Editing a nanobody against XisI

The target is the XisI protein from Phaeodactylibacter.

Target sequence: MDKIARYSHYITTLLNRYAQEPVANQEGVGYQVVYDLKSHHYLLLRLGWTEDAYIHYCTIHLDIIDEKIWLQQNNSDLLIADELVGMGVDRNDIIMGTDPAYIRNPSDFAAA

Starting nanobody, numbered sequentially along the chain: QVQLQESGGGLVQAGGSLRLSCAASGRTDGIFEMGWYRQAPGKERELVATILVGGSARYADSVRGRFTIARDNAKNTVYLQMNSLNPEDTAVYYCNAKQPSEDTPETYDYWGQGTQVTVSS

Every structure and binding outcome here is a prediction drawn from a modeled interface, not a measurement.

Step 1. E33T is strongly disfavored by the calculation, and the starting design remains the template. The binder's Glu33, in CDR1, lies against target Arg17 and forms a salt bridge with it. Threonine is shorter and uncharged, so loss of that pairing is the likely cause, although the variant cannot be placed on the target reliably enough to check.

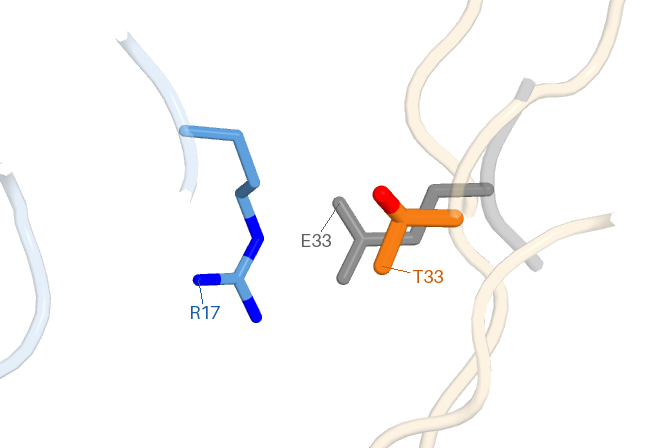
E33T beside target Arg17, with the old side chain in gray, the new one in orange and the target in blue. These views use one predicted model apiece and draw its polar contacts as dashes; the description keeps to bonds found in a majority of the models.

Step 2. With F32D/S101N, computed binding goes down sharply. In the template, Phe32 of CDR1 rests on target Thr13, Leu14, Arg17 and Met87, while the backbone of Ser101 in CDR3 hydrogen-bonds to target His9. The variant has no dependable binding mode. A carboxylate on the largely nonpolar surface under the ring looks costly, but the two edits cannot be judged separately.

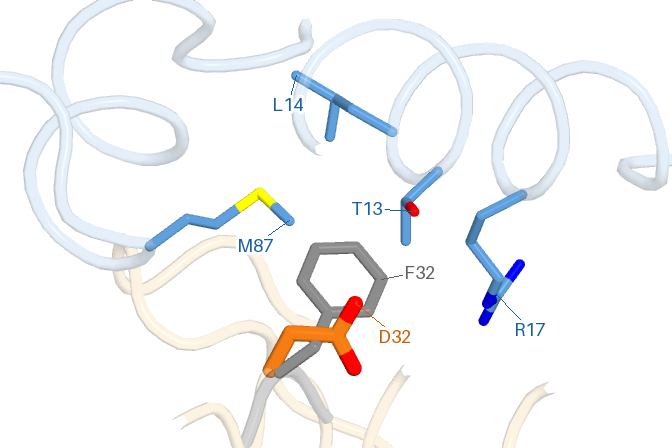
F32D laid onto the template's pose, with target Thr13, Leu14, Arg17 and Met87.

Step 3. The E33R variant is predicted to bind far worse. It puts a positive charge where the binder's glutamate pairs with target Arg17, and no convincing complex emerges. Repulsion may contribute, but since neutral threonine also fares badly, the simpler inference is that the acid itself matters.

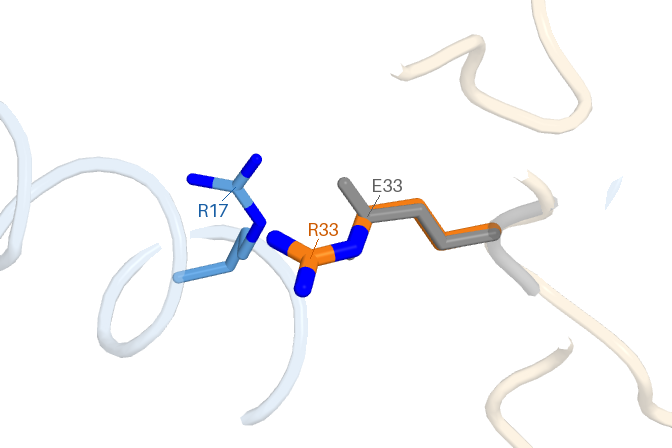
E33R superposed on the template's pose, next to target Arg17.

Step 4. L52H is predicted to be very damaging. The binder's Leu52, in CDR2, leans on target Glu83, the residue that binder Gly54, Gly55 and Ser56 hold through backbone hydrogen bonds. A polar, rigid imidazole may fit poorly beside this arrangement, though the variant's placement is too uncertain to show how.

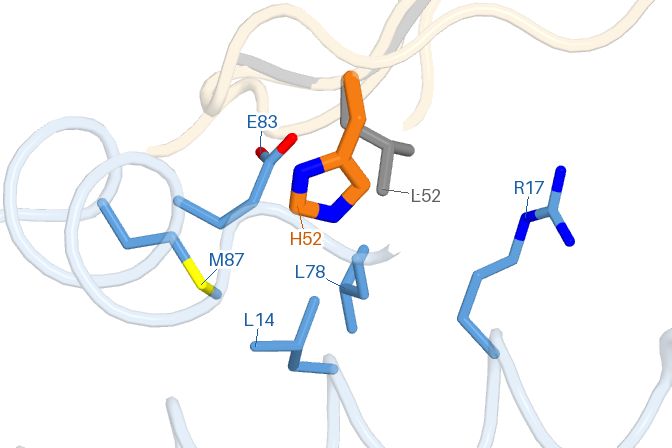
L52H laid onto the template's pose, among target Leu14, Arg17, Leu78, Glu83 and Met87.

Step 5. P100F/P105T is favored by the calculation and becomes the template. Both edits are in CDR3. Where Pro100 only grazes target His9 and Thr13, Phe100 settles against target Tyr10, Thr13 and Met87; Thr105 brushes target His9, whereas the proline it replaces has no lasting contact. Binder Lys98 also comes up against the like-charged target Arg17, and binder Phe32 leaves target Leu14. The new hydrophobic packing is a plausible source of the gain, but the result belongs to the pair.

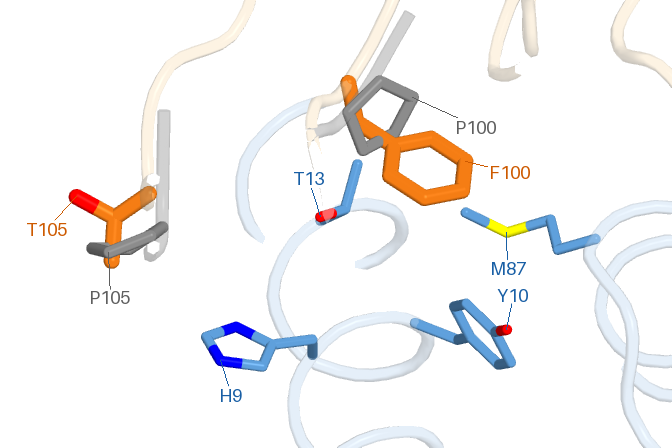
P100F/P105T with target His9, Tyr10, Thr13 and Met87.

Step 6. Computed binding goes up with R58F, and the edit is carried forward. This CDR2 position gives up a salt bridge to target Glu21 and instead lays a ring across target Arg17, Tyr18 and Glu21. Target Arg17 gains a hydrogen bond from binder Thr50 and parts from binder Phe32 and Lys98, while binder Thr105 reaches target Met1. A neutral ring probably suits this patch because it covers more surface without putting another positive charge near the target's arginine.

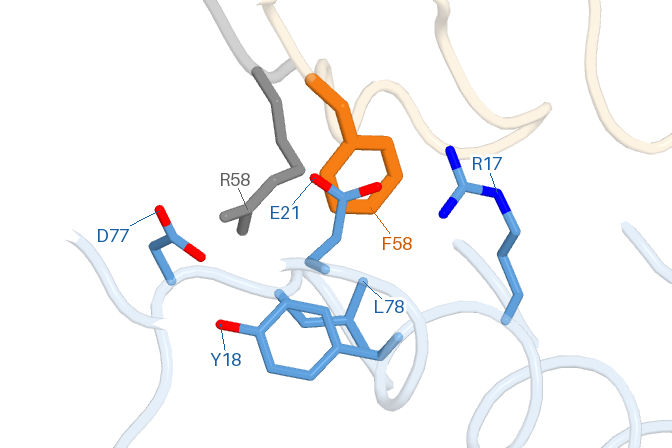
R58F with target Arg17, Tyr18, Glu21, Asp77 and Leu78.

Step 7. The calculation strongly disfavors F58D and finds no trustworthy pose for it. Aspartate is too small to replace the ring's contacts with target Arg17, Tyr18 and Glu21. It might in principle pair with the arginine, but it would also sit near the glutamate, so lost packing and repulsion could both play a part.

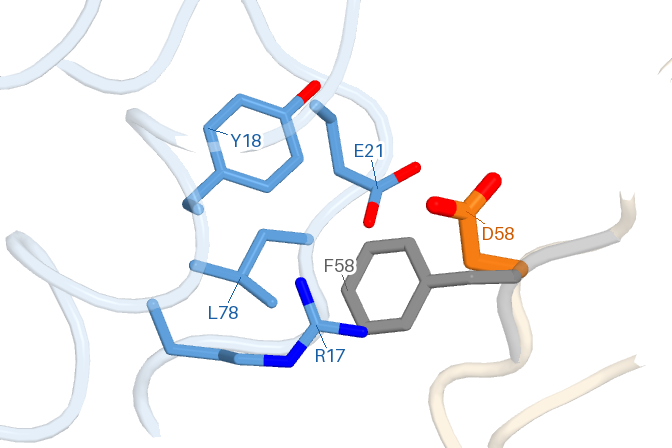
F58D superposed on the template's pose, with target Arg17, Tyr18, Glu21 and Leu78.

Step 8. G54D sends computed binding steeply down. The backbone of binder Gly54 hydrogen-bonds to target Glu83, whereas Asp54 lies against target Gly86 and bonds to it backbone to backbone. The whole binder shifts: its Leu52 moves onto target Gly86 and Met87, its Val53 loses a backbone bond to target Glu83, and its Thr50 lets go of target Arg17. A loop that cradles a carboxylate is probably a poor place for an added side chain, especially an acidic one.

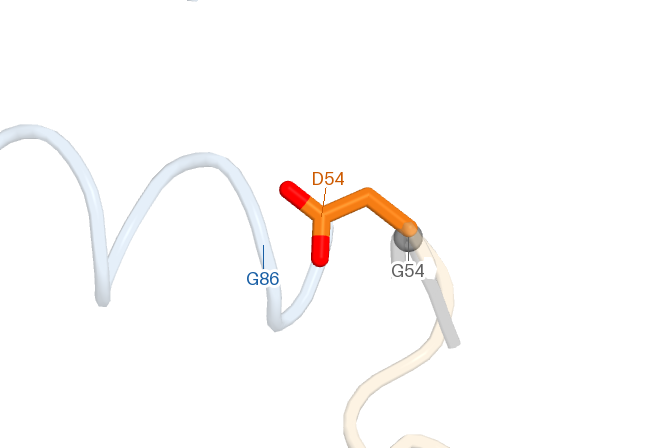
G54D near target Gly86, with the old binder laid onto the new pose.

Step 9. S56L/F100I is predicted to bind worse. Binder Ser56 hydrogen-bonds to target Glu83 and to the backbone of target Leu79; leucine keeps only its own backbone bond to Glu83, while adding contact with target Tyr18 and Leu78. In CDR3, Ile100 retains target His9 and Tyr10 but exchanges Met87 for Thr13. Binder Glu102 also loses a hydrogen bond to target Tyr10, and binder Thr105 leaves target Met1. The missing hydroxyl, the altered CDR3 packing or both could be responsible.

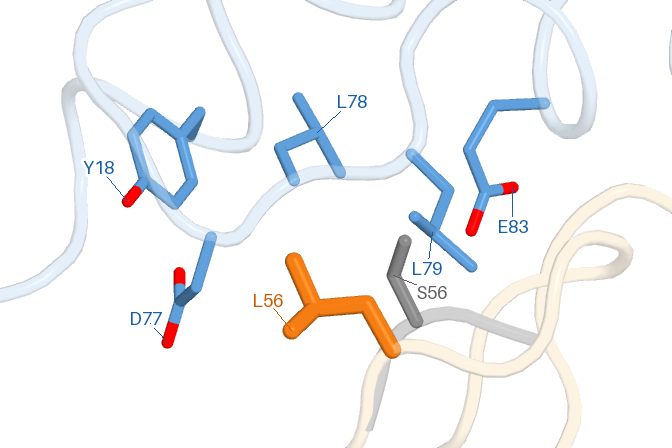
S56L with target Tyr18, Asp77, Leu78, Leu79 and Glu83.

Step 10. F58K is disfavored by the calculation. Lysine makes a salt bridge to target Glu21, as the original arginine does, but gives up the ring's contacts with target Arg17 and Tyr18. The bond from binder Thr50 to target Arg17 goes too. This largely reverses step 6 and suggests that the ring's packing is worth more here than the ion pair.

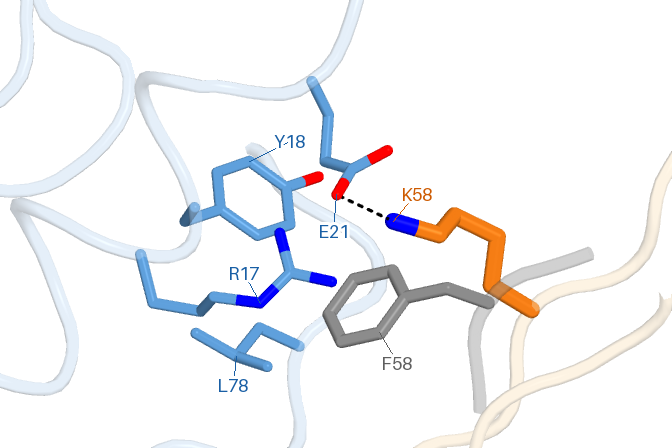
F58K with target Arg17, Tyr18, Glu21 and Leu78.

Step 11. T107D is predicted to be advantageous and joins the template. Thr107 in CDR3 has no consistent partner, whereas Asp107 hydrogen-bonds to target His9. A carboxylate is a good acceptor for an imidazole NH, which may explain the gain. Elsewhere, binder Val53 picks up target Met87 and binder Phe100 picks up target Met1, while binder Glu33 loses its close packing against target Arg17.

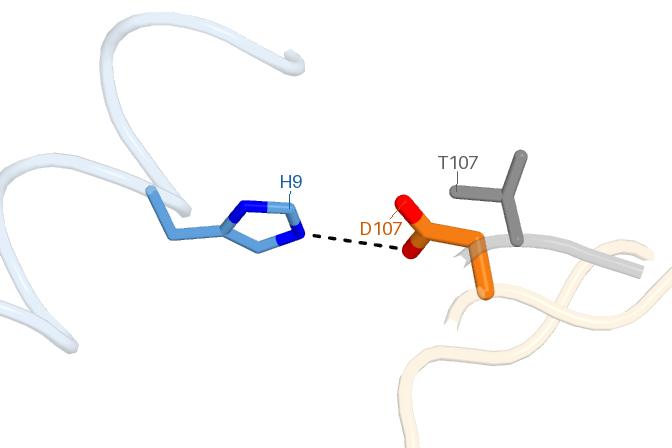
T107D beside target His9.

Step 12. F100L leaves computed binding about where it is, so the template keeps phenylalanine. The ring contacts target Met1, His9 and Tyr10, and leucine contacts target Tyr10, Thr13 and Met87. Binder Glu102 loses its salt bridge to target Arg6 and its hydrogen bond to target Tyr10, while binder Glu33 closes up on target Arg17 again. Apparently a suitably shaped aliphatic group can stand in for the ring.

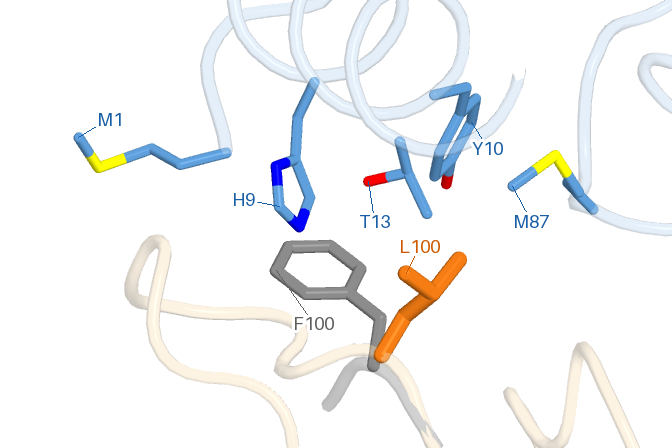
F100L with target Met1, His9, Tyr10, Thr13 and Met87.

Step 13. L52Q/G54R is predicted to bind much worse. In the template both CDR2 positions engage target Glu83, and in the variant neither does. The nanobody docks differently, with its Gln52 hydrogen-bonded to the backbone of target Arg17 and its Arg54 just reaching target Val23. Either edit could be the cause, since each position has already proved sensitive to a different substitution.

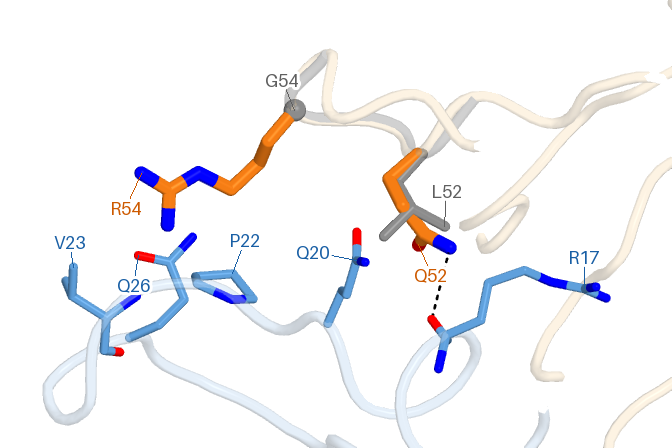
L52Q/G54R with target Arg17, Gln20, Pro22, Val23 and Gln26, the old binder laid onto the new pose.

Step 14. With F58Y, computed binding goes down a long way. Phenylalanine spans target Arg17, Tyr18 and Glu21, but tyrosine keeps only Tyr18. The hydrogen bond from binder Thr50 to target Arg17 disappears, as does the salt bridge from binder Glu102 to target Arg6. The penalty is large for one hydroxyl, and suggests that the site cannot accommodate it with the ring in its preferred position.

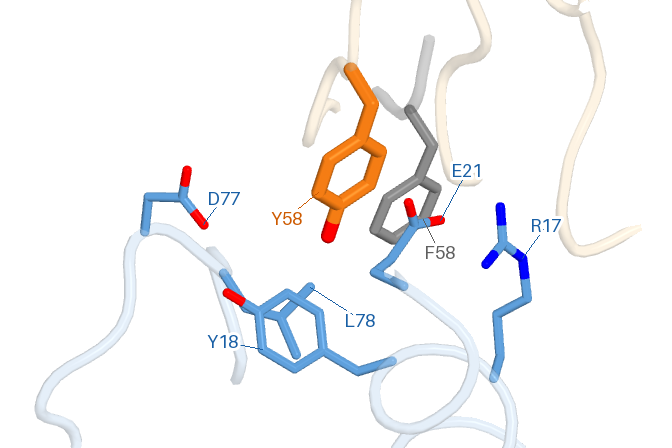
F58Y with target Arg17, Tyr18, Glu21, Asp77 and Leu78.

Step 15. G30Y is predicted to bind better and becomes the template. Gly30 in CDR1 makes no persistent contact, and the tyrosine only skims target Tyr10 and Met87, which hardly explains the gain. The effect may be indirect: binder Phe100 trades target Met1 for Thr13 and Met87, and binder Thr105 settles on target His9, although binder Glu102 loses its salt bridge to target Arg6.

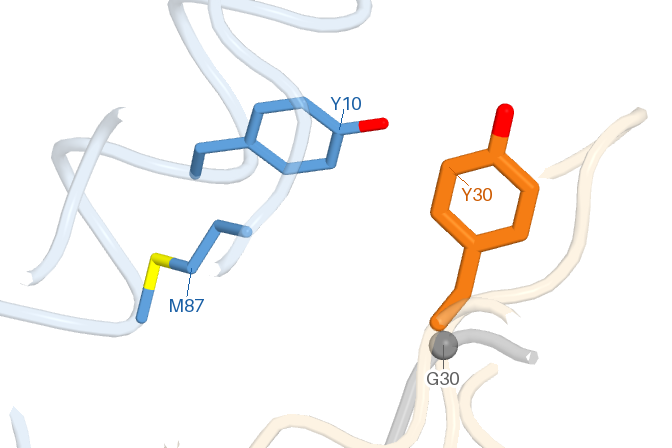
G30Y with target Tyr10 and Met87.

Step 16. The calculation disfavors V53T/T105I. Val53 in CDR2 covers target Gly86 and Met87, while the similarly shaped but polar threonine keeps only Gly86. In CDR3, Ile105 preserves the contacts with target Met1 and His9 and adds a backbone hydrogen bond to the histidine. The lost methionine contact is the more visible cost, but neither edit is tested alone.

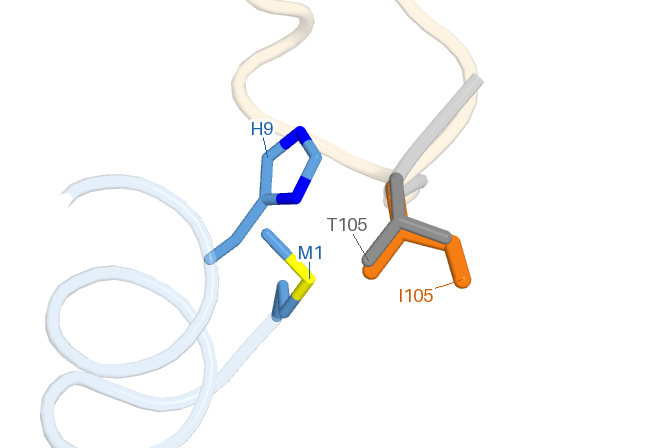
T105I with target Met1 and His9.

Step 17. F100Y is predicted to be damaging. Tyrosine stays on target Tyr10 and Met87 and gains a hydrogen bond to the Met87 backbone, but leaves target His9 and Thr13. Binder Asp107 loses its bond to target His9, and binder Thr105 loses target Met1. Satisfying the hydroxyl may draw CDR3 away from these partners, and extra packing by binder Phe32 and Glu33 does not seem to compensate.

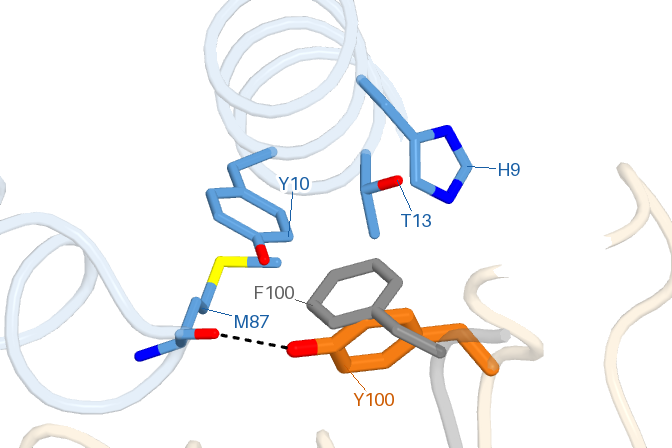
F100Y with target His9, Tyr10, Thr13 and Met87.

Step 18. F58K, now on the template carrying Tyr30 and Asp107, is strongly disfavored by the calculation. Lysine lies along target Arg17 and Glu21 but lacks the ring's contact with target Tyr18, and binder Phe32 comes off target Met87. This time there is no salt bridge, and the amine sits close to the target's arginine, which may be why the penalty exceeds that of step 10.

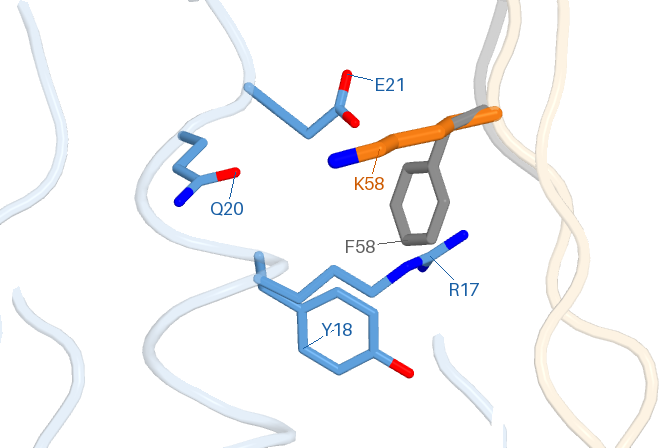
F58K with target Arg17, Tyr18, Gln20 and Glu21.

Step 19. F32Y is predicted to be tolerated, with essentially no change, and the template keeps Phe32. Either ring at this CDR1 position rests on target Thr13 and Met87. The hydroxyl appears to have room here, but finds no partner on the target.

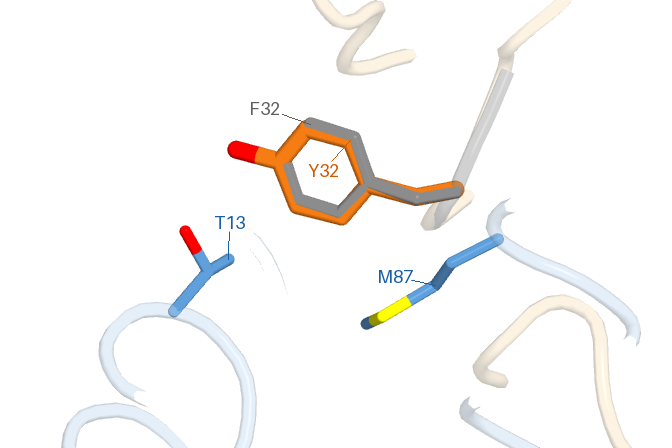
F32Y with target Thr13 and Met87.

The best design overall is the template from step 15, which carries G30Y/R58F/P100F/P105T/T107D. It is predicted to bind far better than the starting nanobody, and its interface is modeled with confidence.

Final sequence: QVQLQESGGGLVQAGGSLRLSCAASGRTDYIFEMGWYRQAPGKERELVATILVGGSAFYADSVRGRFTIARDNAKNTVYLQMNSLNPEDTAVYYCNAKQFSEDTTEDYDYWGQGTQVTVSS

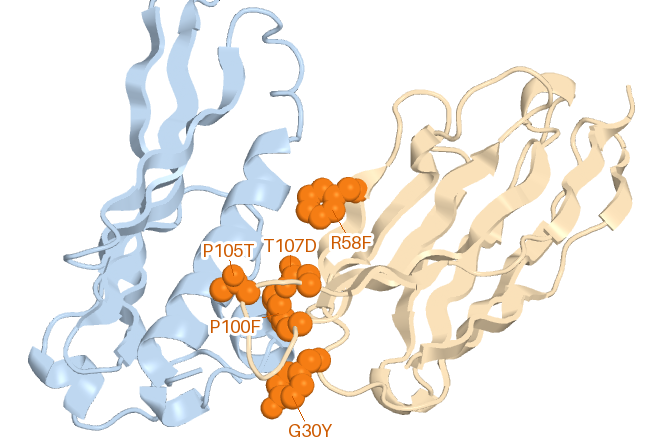
The final complex, with the target in pale blue, the binder in pale orange and the side chains that differ from the start as orange spheres.

For this target, the predictions favor keeping two polar anchors. Target Arg17 takes a salt bridge from binder Glu33 and a hydrogen bond from binder Thr50. Target Glu83 is held by the backbone of binder Gly54, Gly55 and Ser56 and by the serine hydroxyl, with binder Leu52 alongside. An acceptor for target His9, supplied by binder Asp107, is a useful addition.

Around these anchors they favor nonpolar packing. Binder position 58 does best with phenylalanine against target Arg17, Tyr18 and Glu21. Binder position 100 takes phenylalanine or leucine against target Tyr10, Thr13 and Met87, and position 32 takes phenylalanine or tyrosine next to it. Binder Val53 covers target Gly86 and Met87, and tyrosine at binder position 30 helps despite little direct contact.

The predictions argue against removing the binder's acid at 33, putting polar or charged side chains at 52 or 54, placing either charge at 58, or adding a ring hydroxyl at 58 or 100. At those last two positions, a new salt bridge or hydrogen bond does not appear to repay the packing it displaces.